User: Which surface of this bacterial Rap1a/Tai family immunity protein is the site for the nanobody?

Target: MATSIFRAITKIFLMAITGSAVADGNKLLDQCQTAVQIMDGQNNFNNIEAVKLGQCLGFAAGVKNTLMIMSVPSPVKICWPEEGVSNGQAARILHKYLKDNPQKLHEDETLLAMLSMSEAFACN

Starting nanobody: QVQLVESGGGLVQAGGTLKLSCAASGSISRFFYMAWYRQAPGKQRELVASILGSGSISYADSVKGRFTISKDNAENTLYLRMNSLKPEDTAVYYCKAARFSGNRISEYWGQGTQVTVSS

Folding the sequences together gives this model.
Amino acid sequence: MATSIFRAITKIFLMAITGSAVADGNKLLDQCQTAVQIMDGQNNFNNIEAVKLGQCLGFAAGVKNTLMIMSVPSPVKICWPEEGVSNGQAARILHKYLKDNPQKLHEDETLLAMLSMSEAFACN
Amino acid sequence: QVQLVESGGGLVQAGGTLKLSCAASGSISRFFYMAWYRQAPGKQRELVASILGSGSISYADSVKGRFTISKDNAENTLYLRMNSLKPEDTAVYYCKAARFSGNRISEYWGQGTQVTVSS
Repeated sequence: MATSIFRAITKIFLMAITGSAVADGNKLLDQCQTAVQIMDGQNNFNNIEAVKLGQCLGFAAGVKNTLMIMSVPSPVKICWPEEGVSNGQAARILHKYLKDNPQKLHEDETLLAMLSMSEAFACN
Repeated sequence: QVQLVESGGGLVQAGGTLKLSCAASGSISRFFYMAWYRQAPGKQRELVASILGSGSISYADSVKGRFTISKDNAENTLYLRMNSLKPEDTAVYYCKAARFSGNRISEYWGQGTQVTVSS
């Protein structure tokens, strides 16, 4: 009895410690399941469901439009740092680029996002 | 629909200079991609130079340092300045532009302008 309770507490505790920040297909499926239900006519949804809708649609649009732009034979060049770039850092880079370039805000949003990374991580 | 019309081609001696223009019938500020391509007789059409949005410029290796691509959003015109021309640059030069139209890419081509470089 005590050993089973201890293992259950350890699993819950480890899940709480490790259950955040994993950007895998399970989280995306949950987000997009909610998004599809709303798009298919669910009329009532809470704030958590609204966030999932935005996450799914934003992710799908971002990937789709980036791939479409990359179909042209002049690819954006980016020299990623070896230590990587977090999603939070990418968001800060994008925000600064948009704030600093109000004269470009009429351009395509996906292209602006791509150029923000290319400028921040330019290849010399 | 957007129409692209190239001009500025012609006959020039090797070592010479030409400036090609591509006039658009509408605003070019919304095109995420504008480019010059060329096609020599019996060859496949090849990319010469491109601009991605307002900033990322790329050149084919064979023209790098000799050709300069630019655009003027106020005049809705794309340019290609070609210096130190070689007989190998002889081709029909085409303007290309691409933008989103809803959830699709719309691509537009000009009819081309002939460039002939004599020895």

Expert: The site spans helical residues, including the target's Met68, Ile69, Leu111 and Leu115, and the loop from Val72 to Val76. It is largely hydrophobic, with some charged residues such as Glu107 and Asp108. All structures and binding effects here are computed, and none has been tested by experiment. Numbering is sequential along each chain and follows no antibody scheme.

User: What does Phe32→Tyr in the nanobody's CDR1 do?

Expert: The variant is predicted to bind worse than the starting design. The replacement adds only a hydroxyl, but neither design has a reliable placement on the target, so contacts cannot explain the difference.

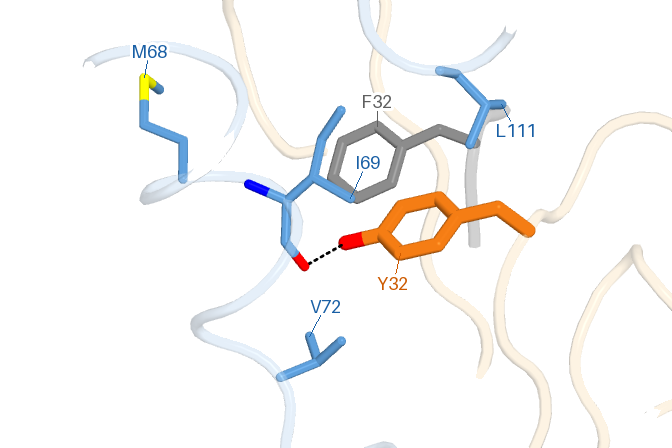
Phe32→Tyr, with the old side chain gray, the new one orange, and target Met68, Ile69, Val72 and Leu111 blue. Each close-up shows one of several predicted models, with close polar atoms joined by dashes; the text goes by what most predictions agree on, which may be fewer bonds.

User: What about Leu52→Arg in CDR2 with Ile105→Val in CDR3?

Expert: Predicted affinity is lower, so the start remains the running best. One replacement adds a positive charge and the other shortens a hydrophobic side chain. With the binding geometry uncertain, neither can be singled out.

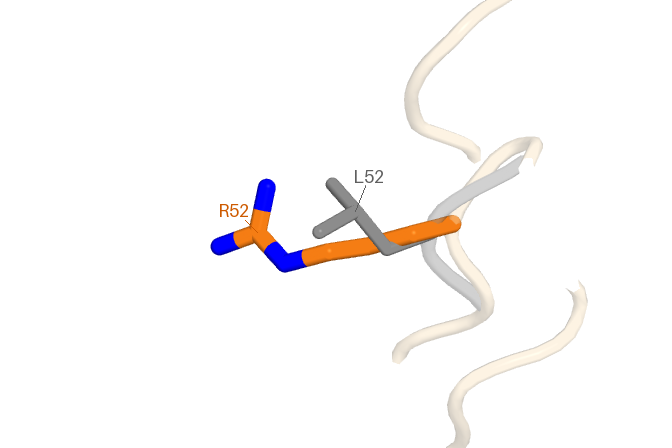
Leu52→Arg, with the old binder laid onto the new pose and no target residue near enough to draw.

User: And Phe32→Leu with Ser58→Asn in CDR2?

Expert: This pair is disfavored by the calculation and is dropped. It removes an aromatic ring and enlarges a polar side chain, but there is no dependable interface to interpret.

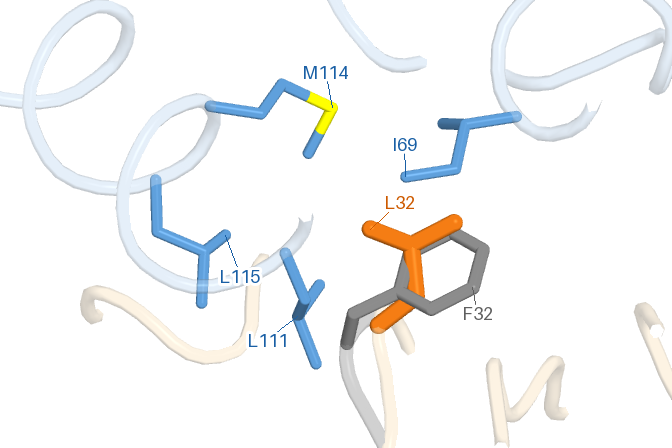
Phe32→Leu with target Ile69, Leu111, Met114 and Leu115.

User: How do Leu52→Phe and Ser58→Thr fare?

Expert: Predicted affinity is about the same, and the start is retained. Both CDR2 side chains grow while keeping their general character, and the nanobody's placement stays unresolved.

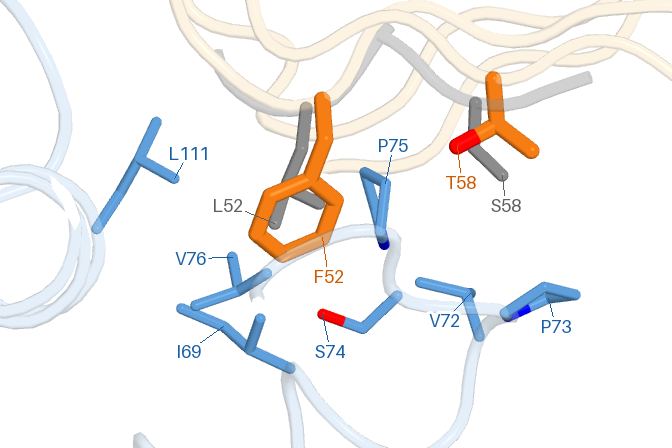
Leu52→Phe and Ser58→Thr with target Ile69, Val72 to Val76 and Leu111.

User: What happens with Arg30→Ser in CDR1?

Expert: Predicted binding is essentially unchanged, so the replacement is not kept. Removing this long, charged side chain leaves the pose uncertain.

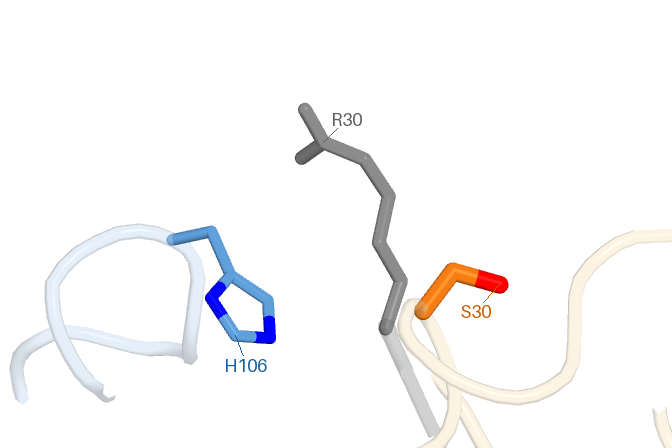
Arg30→Ser with target His106.

User: What about Leu52→Tyr and Gly55→Leu in CDR2, plus Ile105→Tyr in CDR3?

Expert: This is a better predicted binder and becomes the running best. It also has a well-defined pose. The binder's Tyr52 hydrogen-bonds to the backbone of target Pro73 and rests against Pro75 and Leu111. Its Leu55 nestles among target Lys104, Glu107, Leu111, Leu112 and Leu115, while its Tyr105 meets target Met68 and Ser71. The larger side chains plausibly bury more hydrophobic surface, though this step cannot divide the credit.

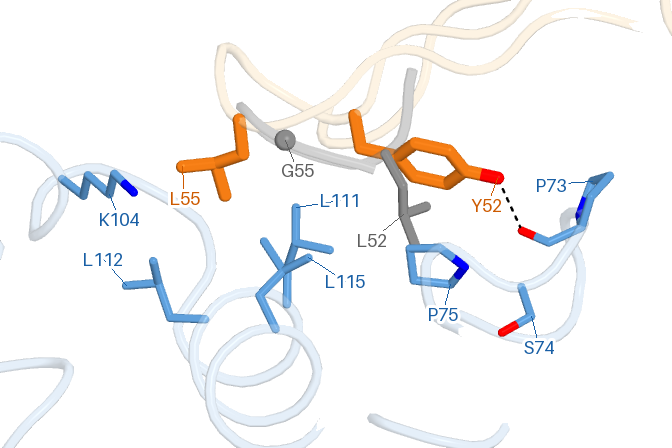
Leu52→Tyr and Gly55→Leu with target Pro73, Pro75, Lys104, Leu111, Leu112 and Leu115.

User: And Tyr33→Val in CDR1, with Ser54→Lys and Leu55→Val in CDR2?

Expert: Predicted affinity decreases sharply, and all three are discarded. In the running best, the binder's Tyr33 lies against target Val72 and Pro73, its Ser54 makes a backbone hydrogen bond to target Glu107, and its Leu55 reaches the target's leucine cluster. The variant cannot be placed reliably. The valines may be too short, but the lysine could also contribute.

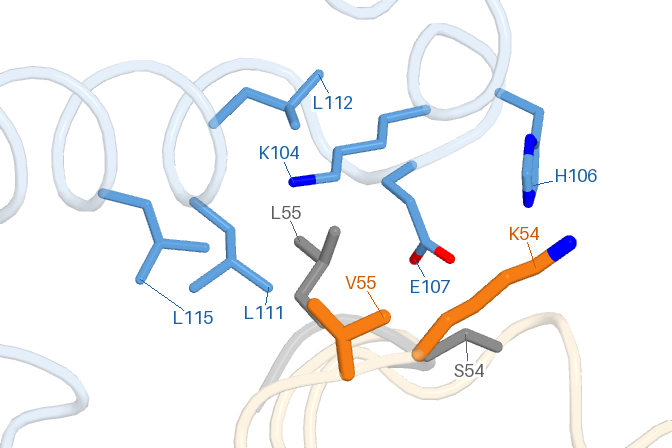
Leu55→Val and Ser54→Lys, laid onto the earlier pose, with target Lys104, Glu107, Leu111, Leu112 and Leu115.

User: What do Ser56→Ile and Ser58→His in CDR2 do?

Expert: The pair is favored by the calculation and carried forward. The binder's Ser56 only grazes target Pro75 and Leu115, whereas isoleucine sits against both. Its Ser58 has no consistent partner, whereas histidine touches target Pro75 and hydrogen-bonds to its backbone. Fuller coverage of that proline may explain the joint gain.

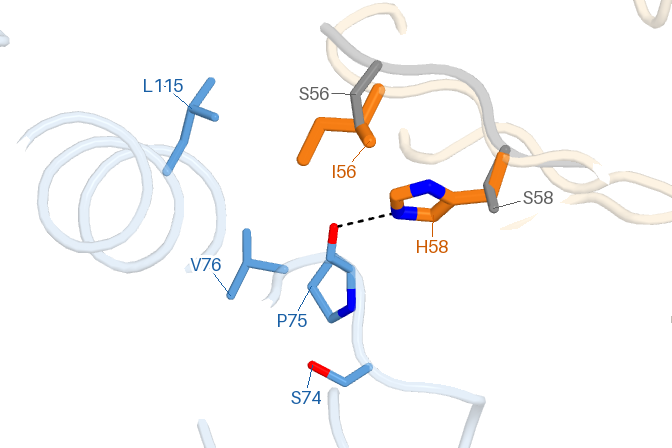
Ser56→Ile and Ser58→His with target Ser74, Pro75, Val76 and Leu115.

User: How about Tyr33→Lys, Tyr52→Ala and Tyr105→Arg, one in each CDR?

Expert: That gives a far poorer predicted binder, so the running best stands. Between them, the three tyrosines contact the target from Ser71 to Pro75 and at Leu111, with binder Tyr52 hydrogen-bonding to the loop backbone. Without them, no clear pose emerges. Two charged chains and a methyl group probably substitute badly for rings on this mostly nonpolar surface.

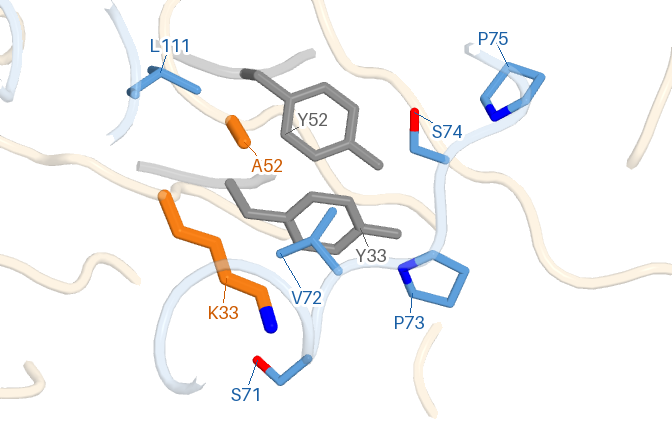
Tyr52→Ala and Tyr33→Lys with target Ser71 to Pro75 and Leu111.

User: What does Phe100→Ile in CDR3 do?

Expert: Predicted affinity increases, making this the running best. Phenylalanine touches target Met68 and Ile69, while isoleucine touches only Met68. Elsewhere, the binder's Tyr105 regains contact with Met68, its Leu47 loses contact with target Pro73, and its Tyr52 loses a hydrogen bond to the backbone of target Ser74. These mixed changes do not clearly explain the gain.

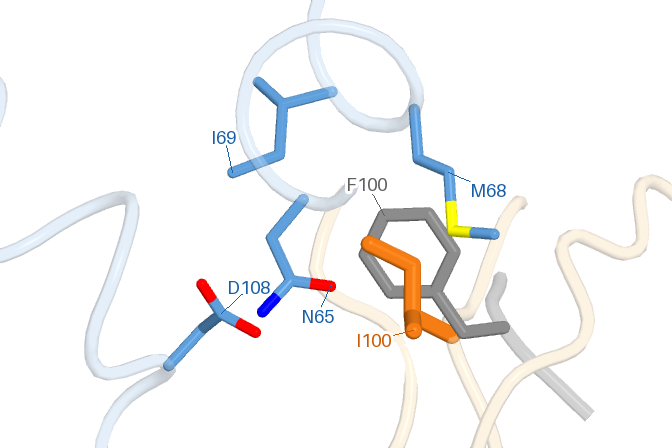
Phe100→Ile with target Asn65, Met68, Ile69 and Asp108.

User: And Ile100→Lys at the same position?

Expert: It is predicted to bind better, and lysine is carried forward. Where isoleucine reaches only target Met68, lysine lies along Met68 and Ile69 and forms a salt bridge with Asp108. Its hydrocarbon stem seems to suit the hydrophobic patch while delivering a positive charge to the acid beside it.

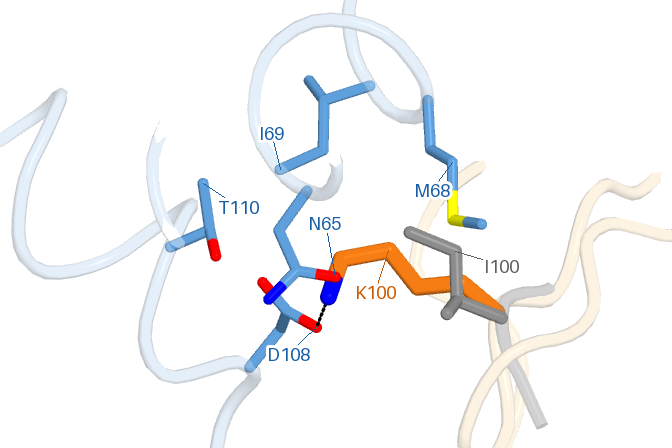
Ile100→Lys with target Asn65, Met68, Ile69, Asp108 and Thr110.

User: What happens with Tyr52→Asp in CDR2?

Expert: Predicted affinity is much lower, so tyrosine stays. Aspartate still touches target Leu111 but loses the contact with Pro75 and the hydrogen bond to Pro73. The binder's Tyr33 also parts from target Pro73, and its His58 loses the hydrogen bond to target Pro75. This suggests that the tyrosine helps seat its neighbors on the loop, which a short, charged side chain cannot do.

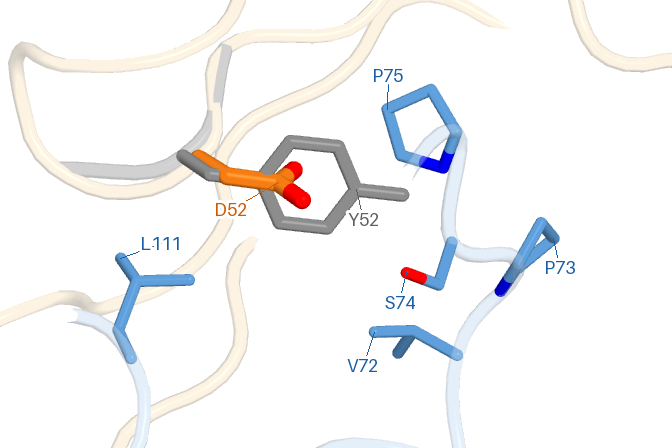
Tyr52→Asp with target Val72 to Pro75 and Leu111.

User: How does Phe32→Arg in CDR1 fare?

Expert: It is strongly disfavored by the calculation and is not kept. Phenylalanine rests on target Ile69 and Val72, and with arginine the pose becomes uncertain. A charge probably suits those nonpolar partners poorly. The earlier tyrosine and leucine variants also fit a preference for phenylalanine, although their poses are unreliable and leucine comes with another replacement.

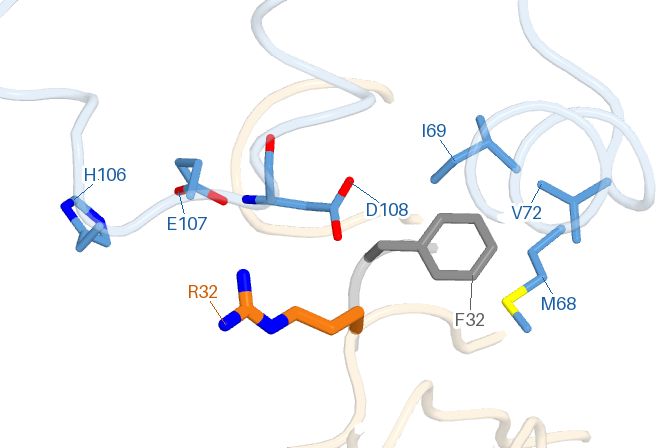
Phe32→Arg with target Met68, Ile69, Val72 and His106 to Asp108.

User: What about Leu55→Gly, restoring the starting residue in CDR2?

Expert: The reversion is predicted to bind far worse, and leucine remains. Glycine keeps none of leucine's contacts with target Lys104, Glu107, Leu111, Leu112 and Leu115, and binder Tyr52 loses its hold on Leu111 too. Binder Ser54 now touches target Leu111 and binder Asn103 hydrogen-bonds to target Lys64, but these do not compensate. This step isolates position 55 and suggests that covering the leucine cluster matters greatly.

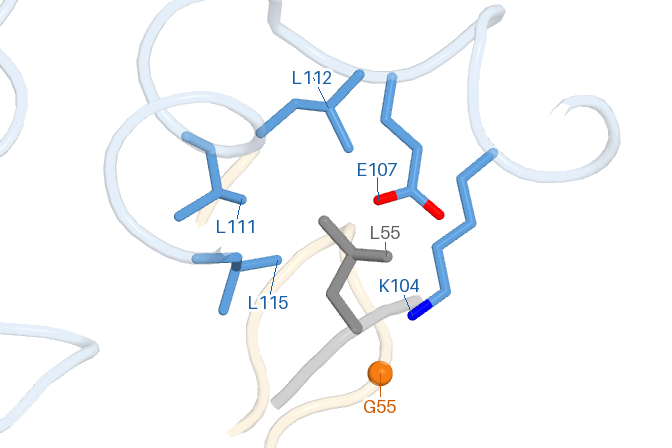
Leu55→Gly with target Lys104, Glu107, Leu111, Leu112 and Leu115.

User: And Ser54→Pro in CDR2, with Arg104→Leu and Tyr105→Leu in CDR3?

Expert: The result is a much poorer predicted binder, leaving the running best unchanged. Proline, which has no backbone NH, touches target Glu107 but loses serine's backbone hydrogen bond to it. Binder position 104 only brushes target Met68 with either residue, and binder Leu105 skims target Met68 and Ser71 where tyrosine sits against them. A hydrogen bond appears between binder Asn103 and target Lys64. The lost backbone bond, the thinner packing or both may be responsible.

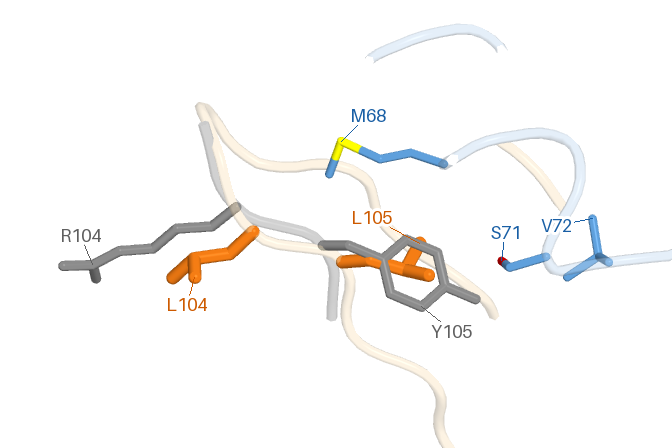
Tyr105→Leu and Arg104→Leu with target Met68, Ser71 and Val72.

User: What does Tyr33→Asp in CDR1 do?

Expert: Predicted affinity decreases steeply, so tyrosine is retained. Its ring covers target Val72 and Pro73, whereas the aspartate variant has no trustworthy placement. Valine and lysine here also belong to strongly disfavored combinations, consistent with a need for a broad, uncharged side chain.

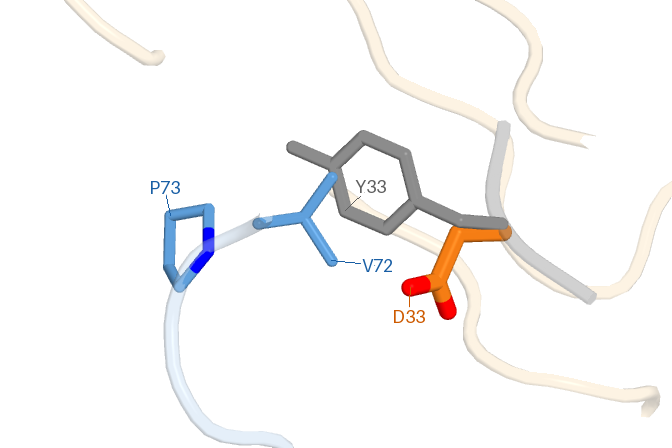
Tyr33→Asp, laid onto the earlier pose, with target Val72 and Pro73.

User: Which design is best overall?

Expert: It carries Leu52→Tyr, Gly55→Leu, Ser56→Ile, Ser58→His, Phe100→Lys and Ile105→Tyr. It is predicted to bind far better than the start, with a confidently modeled interface.

Final nanobody: QVQLVESGGGLVQAGGTLKLSCAASGSISRFFYMAWYRQAPGKQRELVASIYGSLIIHYADSVKGRFTISKDNAENTLYLRMNSLKPEDTAVYYCKAARKSGNRYSEYWGQGTQVTVSS

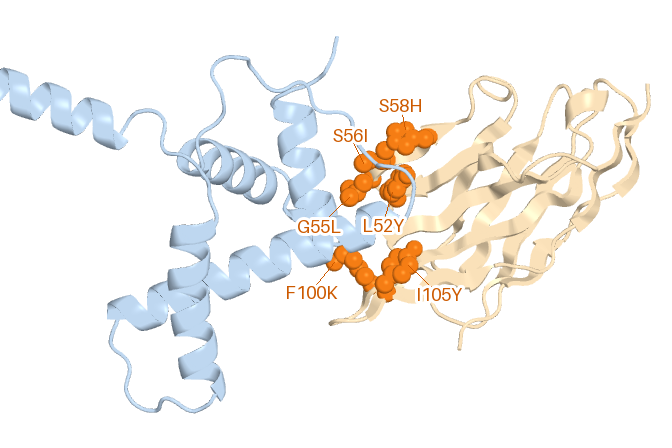
The whole final complex, with the target pale blue, the binder pale orange and side chains that differ from the start as orange spheres.

User: What does this target want from a binder?

Expert: The predictions favor hydrophobic coverage supported by a few polar bonds. In the binder's CDR2, that means Leu55 on the target's leucine cluster, Ile56 between that cluster and the proline-containing loop, and Tyr52 and His58 offering rings that also hydrogen-bond to the loop's backbone. Binder Ser54 adds a backbone hydrogen bond to target Glu107.

In CDR1, they favor aromatic Phe32 and Tyr33 over target Ile69, Val72 and Pro73, with the binder's framework Leu47 also touching that proline. In CDR3, they favor Tyr105 against target Met68 and Ser71, and a long, positive Lys100 reaching target Asp108. The evidence for binder positions 54, 56, 58 and 105 comes only from combined replacements.

The predictions argue against charges at binder positions 32, 33 and 52, and against stripping away the side chain at 55. The one added charge they favor has an opposite charge within reach.